Q: The target is a bacterial copper-binding protein: MADGPVATGKTVSVPATTSGSKTLHVKMESTKFVPDEVTVETGTTIIWVNEDTVKHNVTSSDGSFQSEDLVKGGAYSFTFREPGTYEYTCTLHPPGMKGTVIVED

The starting minibinder is: QSFYLLFDKDEGTYRITVTKKGKNPQMSITNKEGEQIQFPLKDEDAYNAFRDLLSEKNKKIFDKIYKEMKKILKSGPFKFKNGKYIYDFTIKQ

Modelled complex:
Amino acid sequence: MADGPVATGKTVSVPATTSGSKTLHVKMESTKFVPDEVTVETGTTIIWVNEDTVKHNVTSSDGSFQSEDLVKGGAYSFTFREPGTYEYTCTLHPPGMKGTVIVED
Amino acid sequence: QSFYLLFDKDEGTYRITVTKKGKNPQMSITNKEGEQIQFPLKDEDAYNAFRDLLSEKNKKIFDKIYKEMKKILKSGPFKFKNGKYIYDFTIKQ
Repeated sequence: MADGPVATGKTVSVPATTSGSKTLHVKMESTKFVPDEVTVETGTTIIWVNEDTVKHNVTSSDGSFQSEDLVKGGAYSFTFREPGTYEYTCTLHPPGMKGTVIVED
Repeated sequence: QSFYLLFDKDEGTYRITVTKKGKNPQMSITNKEGEQIQFPLKDEDAYNAFRDLLSEKNKKIFDKIYKEMKKILKSGPFKFKNGKYIYDFTIKQ
């Protein structure tokens, strides 16, 4: 199924790992990342899915991950292998469209 | 939502684009409706994360496309035009 965990706020516990896979979904909708902050273990893959009718992208501030612009229904995935805090934005909708991935050992 | 339907259409041409953004080249697969998925080219976990969401039929299509892209990667250096390498691939069904 395509259903990922549902974010309710600042930090998300991830039932998507219940299949033995470390995968988390983040939606891009209403010109926001949902959830806009997640904490994951190293080895976790995040899938961003654009559910808006306008284009969005996922662009890290440190250059470690960058998608092309994604149309509605488009998706980008990236696996976090190094601990750290990764700020990212959609460069098409500054300054309000931001997200954070916190990666822990 | 619609990226899970990437390969639900019957036969068609898919555009595979490799772009150099960030630290790793990104692979993008686009169907004729413009729906696309993107992931770092050498990230097997990112590839598998998409694969695990697909129907068994669509897994076979996805694997075929990915296998062809890997063959192209082994054949030598990419020729990038405007920061992109583009490969159109047709699946017959």

Where do they meet?

A: The binder's third strand pairs with the target strand carrying Ala75 and Ser77. Its second helix lies across the neighbouring sheet, and its loops reach target Glu68 and Arg81. All structures and binding effects here are computed, not measured.

Q: Binder Phe50, in the second helix, rests against target Ile47, Ala75, Tyr76 and Ser77. Assume F50I is introduced. Is binding predicted to drop?

A: Yes, it's predicted to drop sharply. Isoleucine reaches only target Ile47 and Ser77, probably covering this patch less fully than the broad ring.

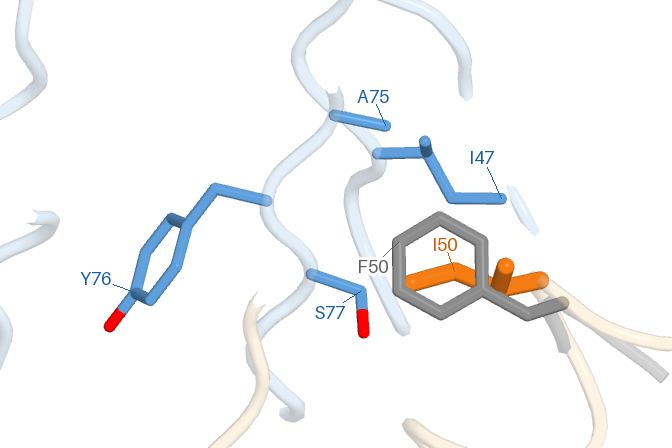
F50I, with the old side chain gray, the new one orange, and target Ile47, Ala75, Tyr76 and Ser77 blue. Each close-up shows one of several predicted models, with close polar atoms joined by dashes; the discussion ignores those that don't recur across predictions.

Q: Binder loop residue Pro25 has no steady target contact. Suppose it becomes tyrosine, P25Y. What happens to binding?

A: Little change is predicted. Tyrosine finds no partner either, and the starting sequence remains the working design.

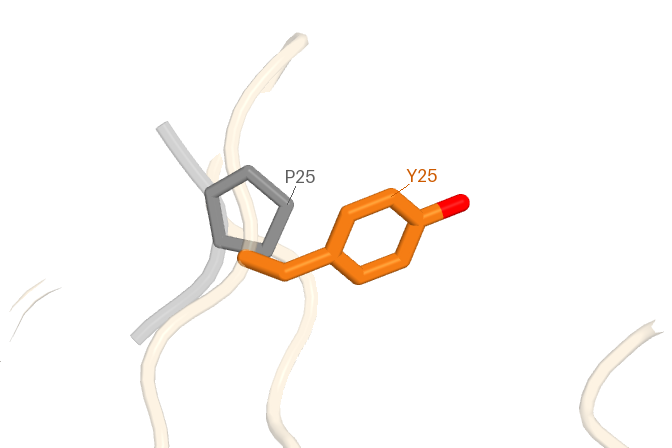
P25Y, with no target residue close enough to draw.

Q: In the binder's second helix, Ala49 touches target Thr45 and Ile47, and Leu53 touches target His25. Does A49K/L53K make a better or worse binder?

A: A worse one, by prediction. Lys49 hydrogen-bonds to target Ser21, but Lys53 loses His25 and the binder shifts. Long, charged side chains may suit this surface poorly, though neither swap is isolated.

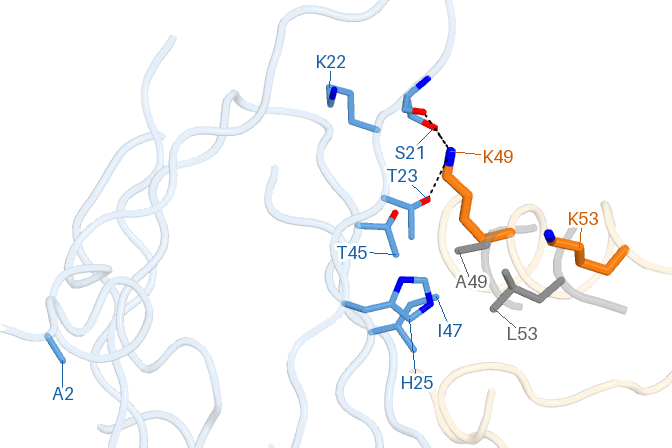
A49K/L53K near target Ser21, His25, Thr45 and Ile47.

Q: Binder Ala46, in the same helix, sits against target Ser77, its backbone hydrogen-bonding to Ser77 and Thr79. Might A46Q bind more poorly?

A: Yes, far poorer binding is expected, with no reliable bound arrangement. Glutamine probably cannot fit where a methyl group lets the helix approach so closely.

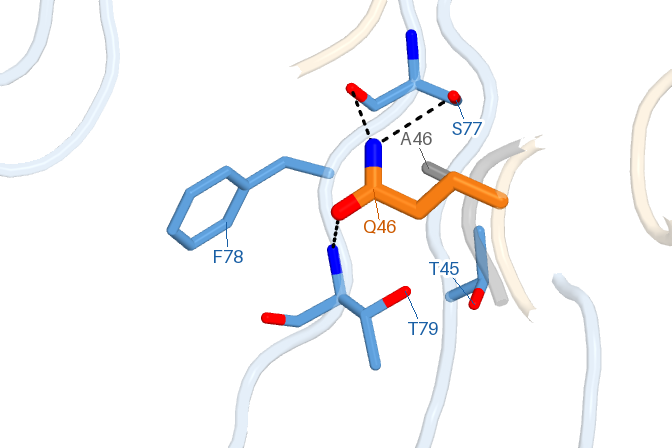
A46Q beside target Thr45, Ser77, Phe78 and Thr79.

Q: Neither Ser28, in the binder's second strand, nor its loop residue Phe78 steadily contacts the target. With S28R/F78L, is binding predicted to drop?

A: No, it's predicted to rise, and both swaps enter the working design. Arg28 grazes target Glu68 and Asp69, Leu78 makes no contact, and binder Gln36 gains target Val71. Positive charge near the acidic loop may help, but the credit can't be divided.

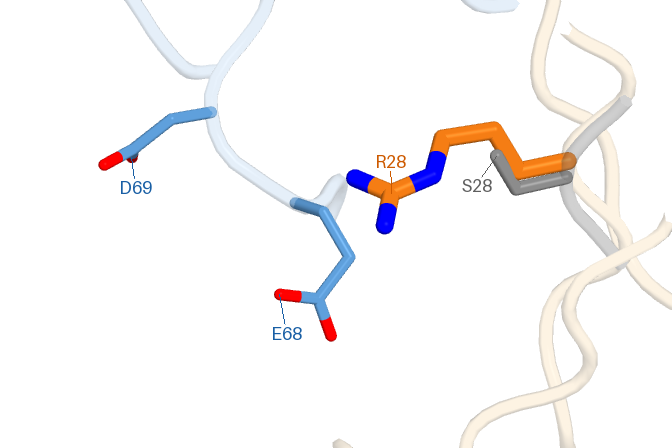
S28R near target Glu68 and Asp69.

Q: Binder Val18, in the first strand, lacks target contacts, while Phe39, in the third, brushes target Tyr76 and Ser77. What would V18I/F39M do?

A: Predicted binding weakens greatly. Contacts at both positions are unchanged, yet binder Ala46 loses target Ser77, and binder Asp43 loses a hydrogen bond to target Thr79. Altered internal packing might displace the second helix.

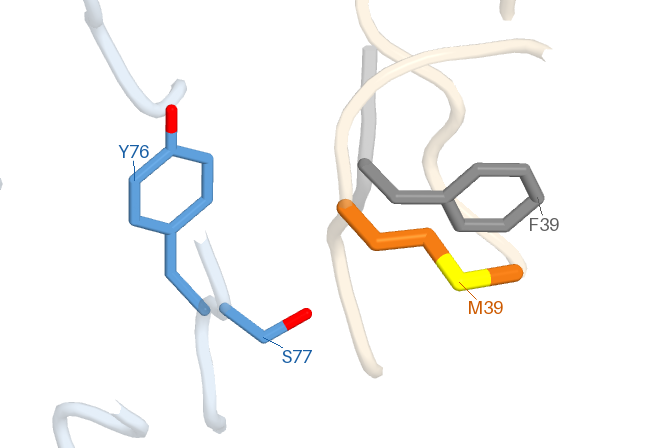
F39M beside target Tyr76 and Ser77.

Q: Binder loop residue Lys21 leans on target Gln66. Is the binder better or worse with K21E?

A: Much worse, as modelled. Glu21 loses that contact, and although new ones form elsewhere, binder Gln26 and Gln36 lose hydrogen bonds. Nearby target Glu68 plausibly repels the new negative charge.

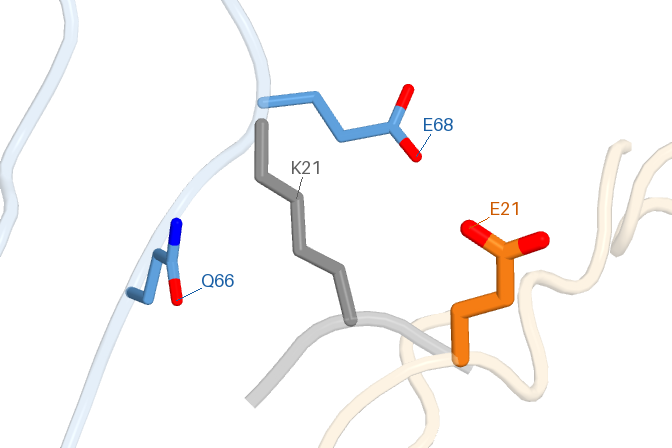
K21E near target Gln66 and Glu68.

Q: Binder Gln26, in the second strand, hydrogen-bonds to target Tyr76, and binder Ala46 meets target Ser77 and Thr79. Might Q26V/A46Y bind more poorly?

A: Yes, far poorer binding is expected, and no dependable complex emerges. Valine's side chain cannot hydrogen-bond, and tyrosine probably overcrowds position 46, consistent with A46Q.

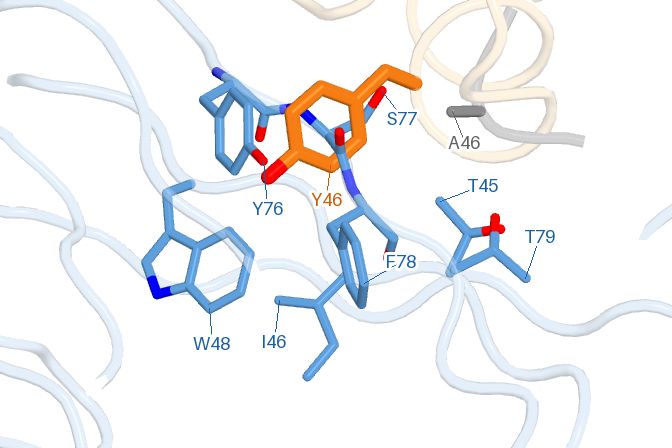
A46Y laid onto the earlier design's pose, near target Thr45, Ser77 and Thr79.

Q: Binder Gln26 and Phe39 still adjoin target Tyr76, while Tyr66, in the binder's third helix, makes no target contact. Assuming Q26N/F39M/Y66R, is binding predicted to drop?

A: No, it's predicted to rise, so all three join the working design. Asn26 skims target Gln66 through Glu68 and Tyr76, Met39 brushes target Tyr76 and Ser77, and Arg66 has no partner. Hydrogen bonds are actually lost, so the contacts don't explain the gain. F39M is evidently tolerable here, casting suspicion on V18I in the earlier trial.

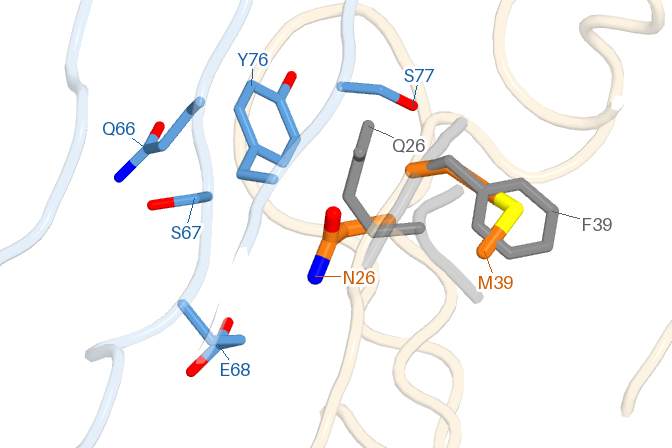
Q26N/F39M near target Gln66, Glu68, Tyr76 and Ser77.

Q: Binder Gln36, in the third strand, touches target Leu70 and Val71 and pairs backbones with Ala75. Suppose it changes along with the close-fitting binder Ala46, in Q36M/A46I. What happens?

A: Binding is expected to weaken greatly, and the binder can't be placed with confidence. Branched isoleucine probably crowds position 46, though Met36 may contribute.

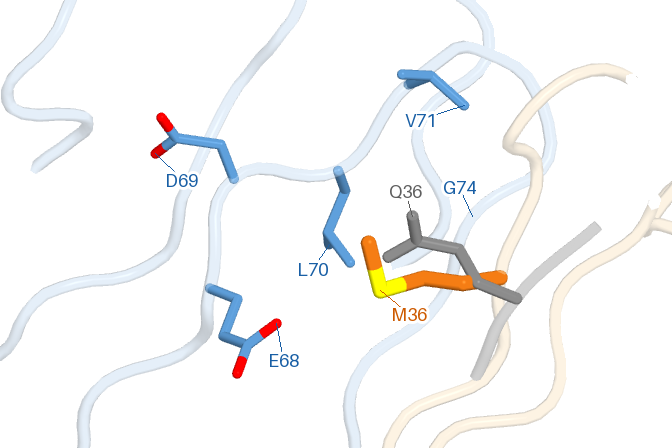
Q36M near target Asp69, Leu70 and Val71.

Q: Binder Ser2, in a loop, grazes target Gly73, binder Val18 has no contact, and binder Phe50 covers the patch around target Ile47. Is S2N/V18I/F50I better or worse?

A: Worse, by prediction. Asn2 and Ile18 make no steady contact, and Ile50 again misses target Ala75 and Tyr76, a likely cause.

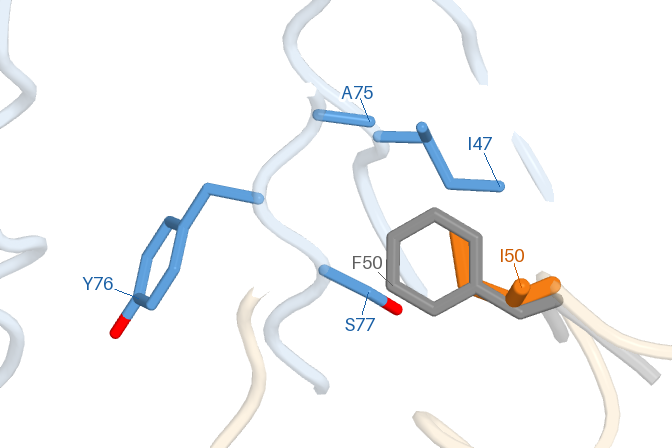
F50I against target Ile47, Ala75, Tyr76 and Ser77.

Q: Unlike Phe50, binder Pro25 and third-helix Lys70 lie off the interface. Might P25Y/F50I/K70L bind more poorly?

A: Yes, much poorer binding is expected. Tyr25 and Leu70 stay off the target, and Ile50 covers less of it. New polar contacts, including a salt bridge from binder Arg28 to target Glu68, apparently can't offset the missing ring and other lost packing.

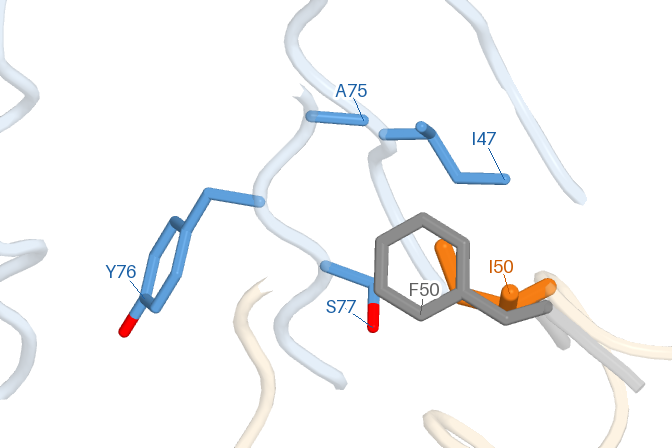
F50I beside target Ile47, Ala75, Tyr76 and Ser77.

Q: Binder Pro40, in the third strand, rests on target Phe78, and binder loop residue Asp43 forms a salt bridge with target Arg81. Assume P40M/D43E. Is binding predicted to drop?

A: Yes, it's predicted to drop steeply, leaving no trustworthy pose. Glutamate keeps the charge, so its extra length or the loss of proline's compact ring may be responsible.

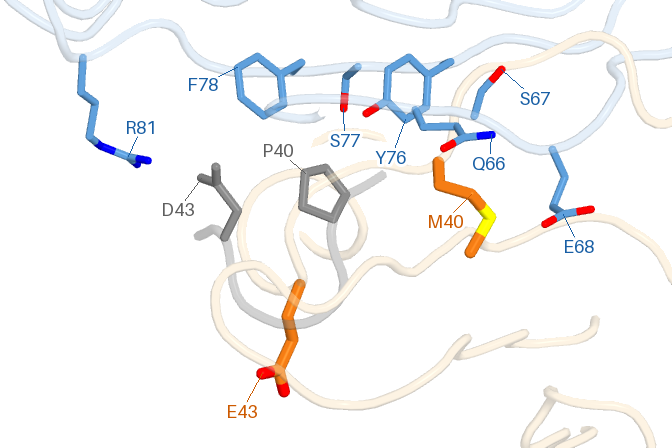
P40M/D43E laid onto the earlier design's pose, near target Tyr76, Phe78 and Arg81.

Q: Binder Lys21 touches target Gln66, binder Asn26 skims the same area, and binder Leu53 meets target His25. What would K21S/N26E/L53Y do?

A: Computed binding weakens greatly. Yet Ser21 hydrogen-bonds to target Glu68, Glu26 to target Tyr76, and Tyr53 touches target Thr23 and His25. Binder Gln38 does lose a hydrogen bond to target Asp69. Perhaps removing a positive charge and adding a negative one near the acidic loop outweighs the new contacts.

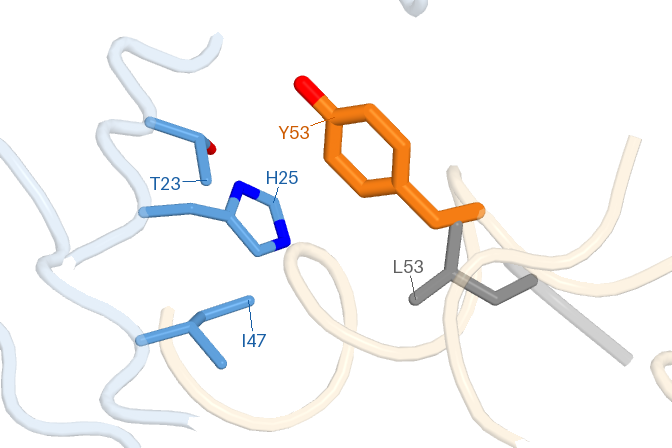
L53Y near target Thr23, His25 and Ile47.

Q: L53A alone shortens the binder side chain touching target His25. Better or worse?

A: Worse, as modelled. Ala53 no longer reaches the target, and binder Tyr4 replaces Phe3 against target Ala75. Leucine probably supplies useful nonpolar packing.

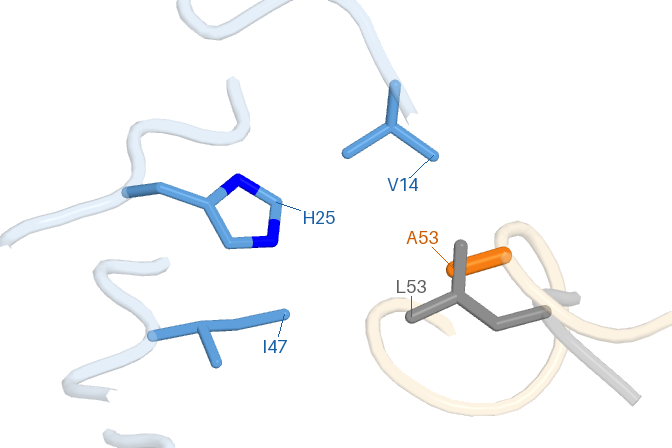
L53A near target Val14, His25 and Ile47.

Q: Binder Ile37, in the third strand, lightly contacts target Ala75, and binder Asp43 pairs with target Arg81. Might I37V/D43P bind more poorly?

A: Yes, far poorer binding is expected, without a convincing complex. Proline cannot form the salt bridge and may distort the loop, though I37V isn't ruled out.

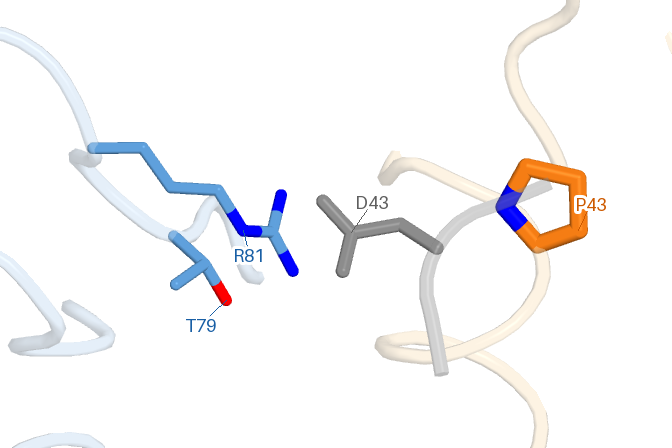
D43P laid onto the earlier design's pose, near target Thr79 and Arg81.

Q: Binder Leu5, in the first helix, has no steady target contact. Assume L5E is introduced. Is binding predicted to drop?

A: No, it's predicted to rise, and the working design takes the swap. Glu5 makes no contact either, but binder Phe3 regains a backbone hydrogen bond to target Gly73, suggesting an indirect effect on how this end settles.

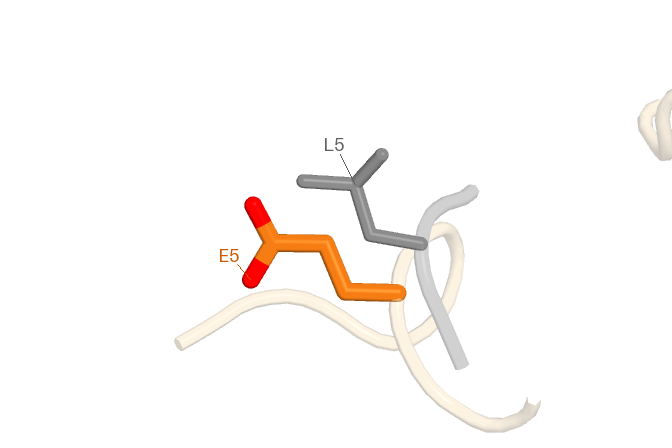
L5E, with no target residue close enough to draw.

Q: Which design comes out best overall?

A: The one carrying L5E/Q26N/S28R/F39M/Y66R/F78L, predicted to bind far better than the start: QSFYELFDKDEGTYRITVTKKGKNPNMRITNKEGEQIQMPLKDEDAYNAFRDLLSEKNKKIFDKIRKEMKKILKSGPLKFKNGKYIYDFTIKQ

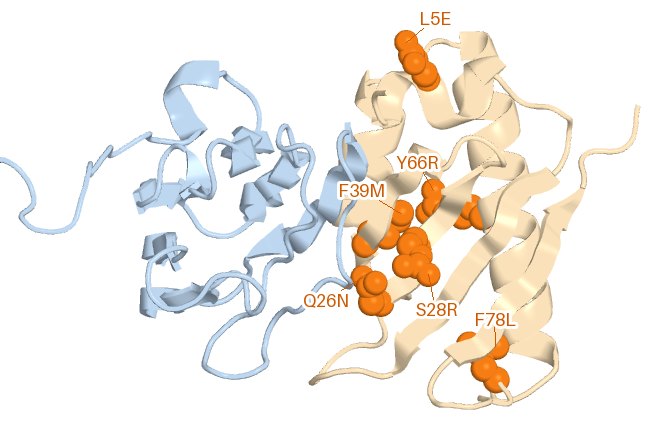
The final complex, target pale blue and binder pale orange, with changed side chains as orange spheres.

Q: What does this target want from a binder?

A: The predictions favor preserving the central contacts, with gains coming from swaps at the rim or off the interface. Binder Gln36 and Gln38 pair backbones with target Ala75 and Ser77, binder Pro40 meets target Phe78, and binder Phe3 covers target Val49 and Ala75. Acidic binder Asp43 and Asp45 engage target Arg81.

Along the binder's second helix, they favor a tiny Ala46, an aromatic Phe50 and, less certainly, a small Ala49. Leucine beats alanine at 53, although its contact isn't steady in the final complex. Near target Glu68 and Asp69, they lean toward positive side chains such as binder Lys21 and Arg28. They disfavor enlarging binder position 46, trading the ring at 50 for isoleucine, and adding negative charge beside that acidic loop.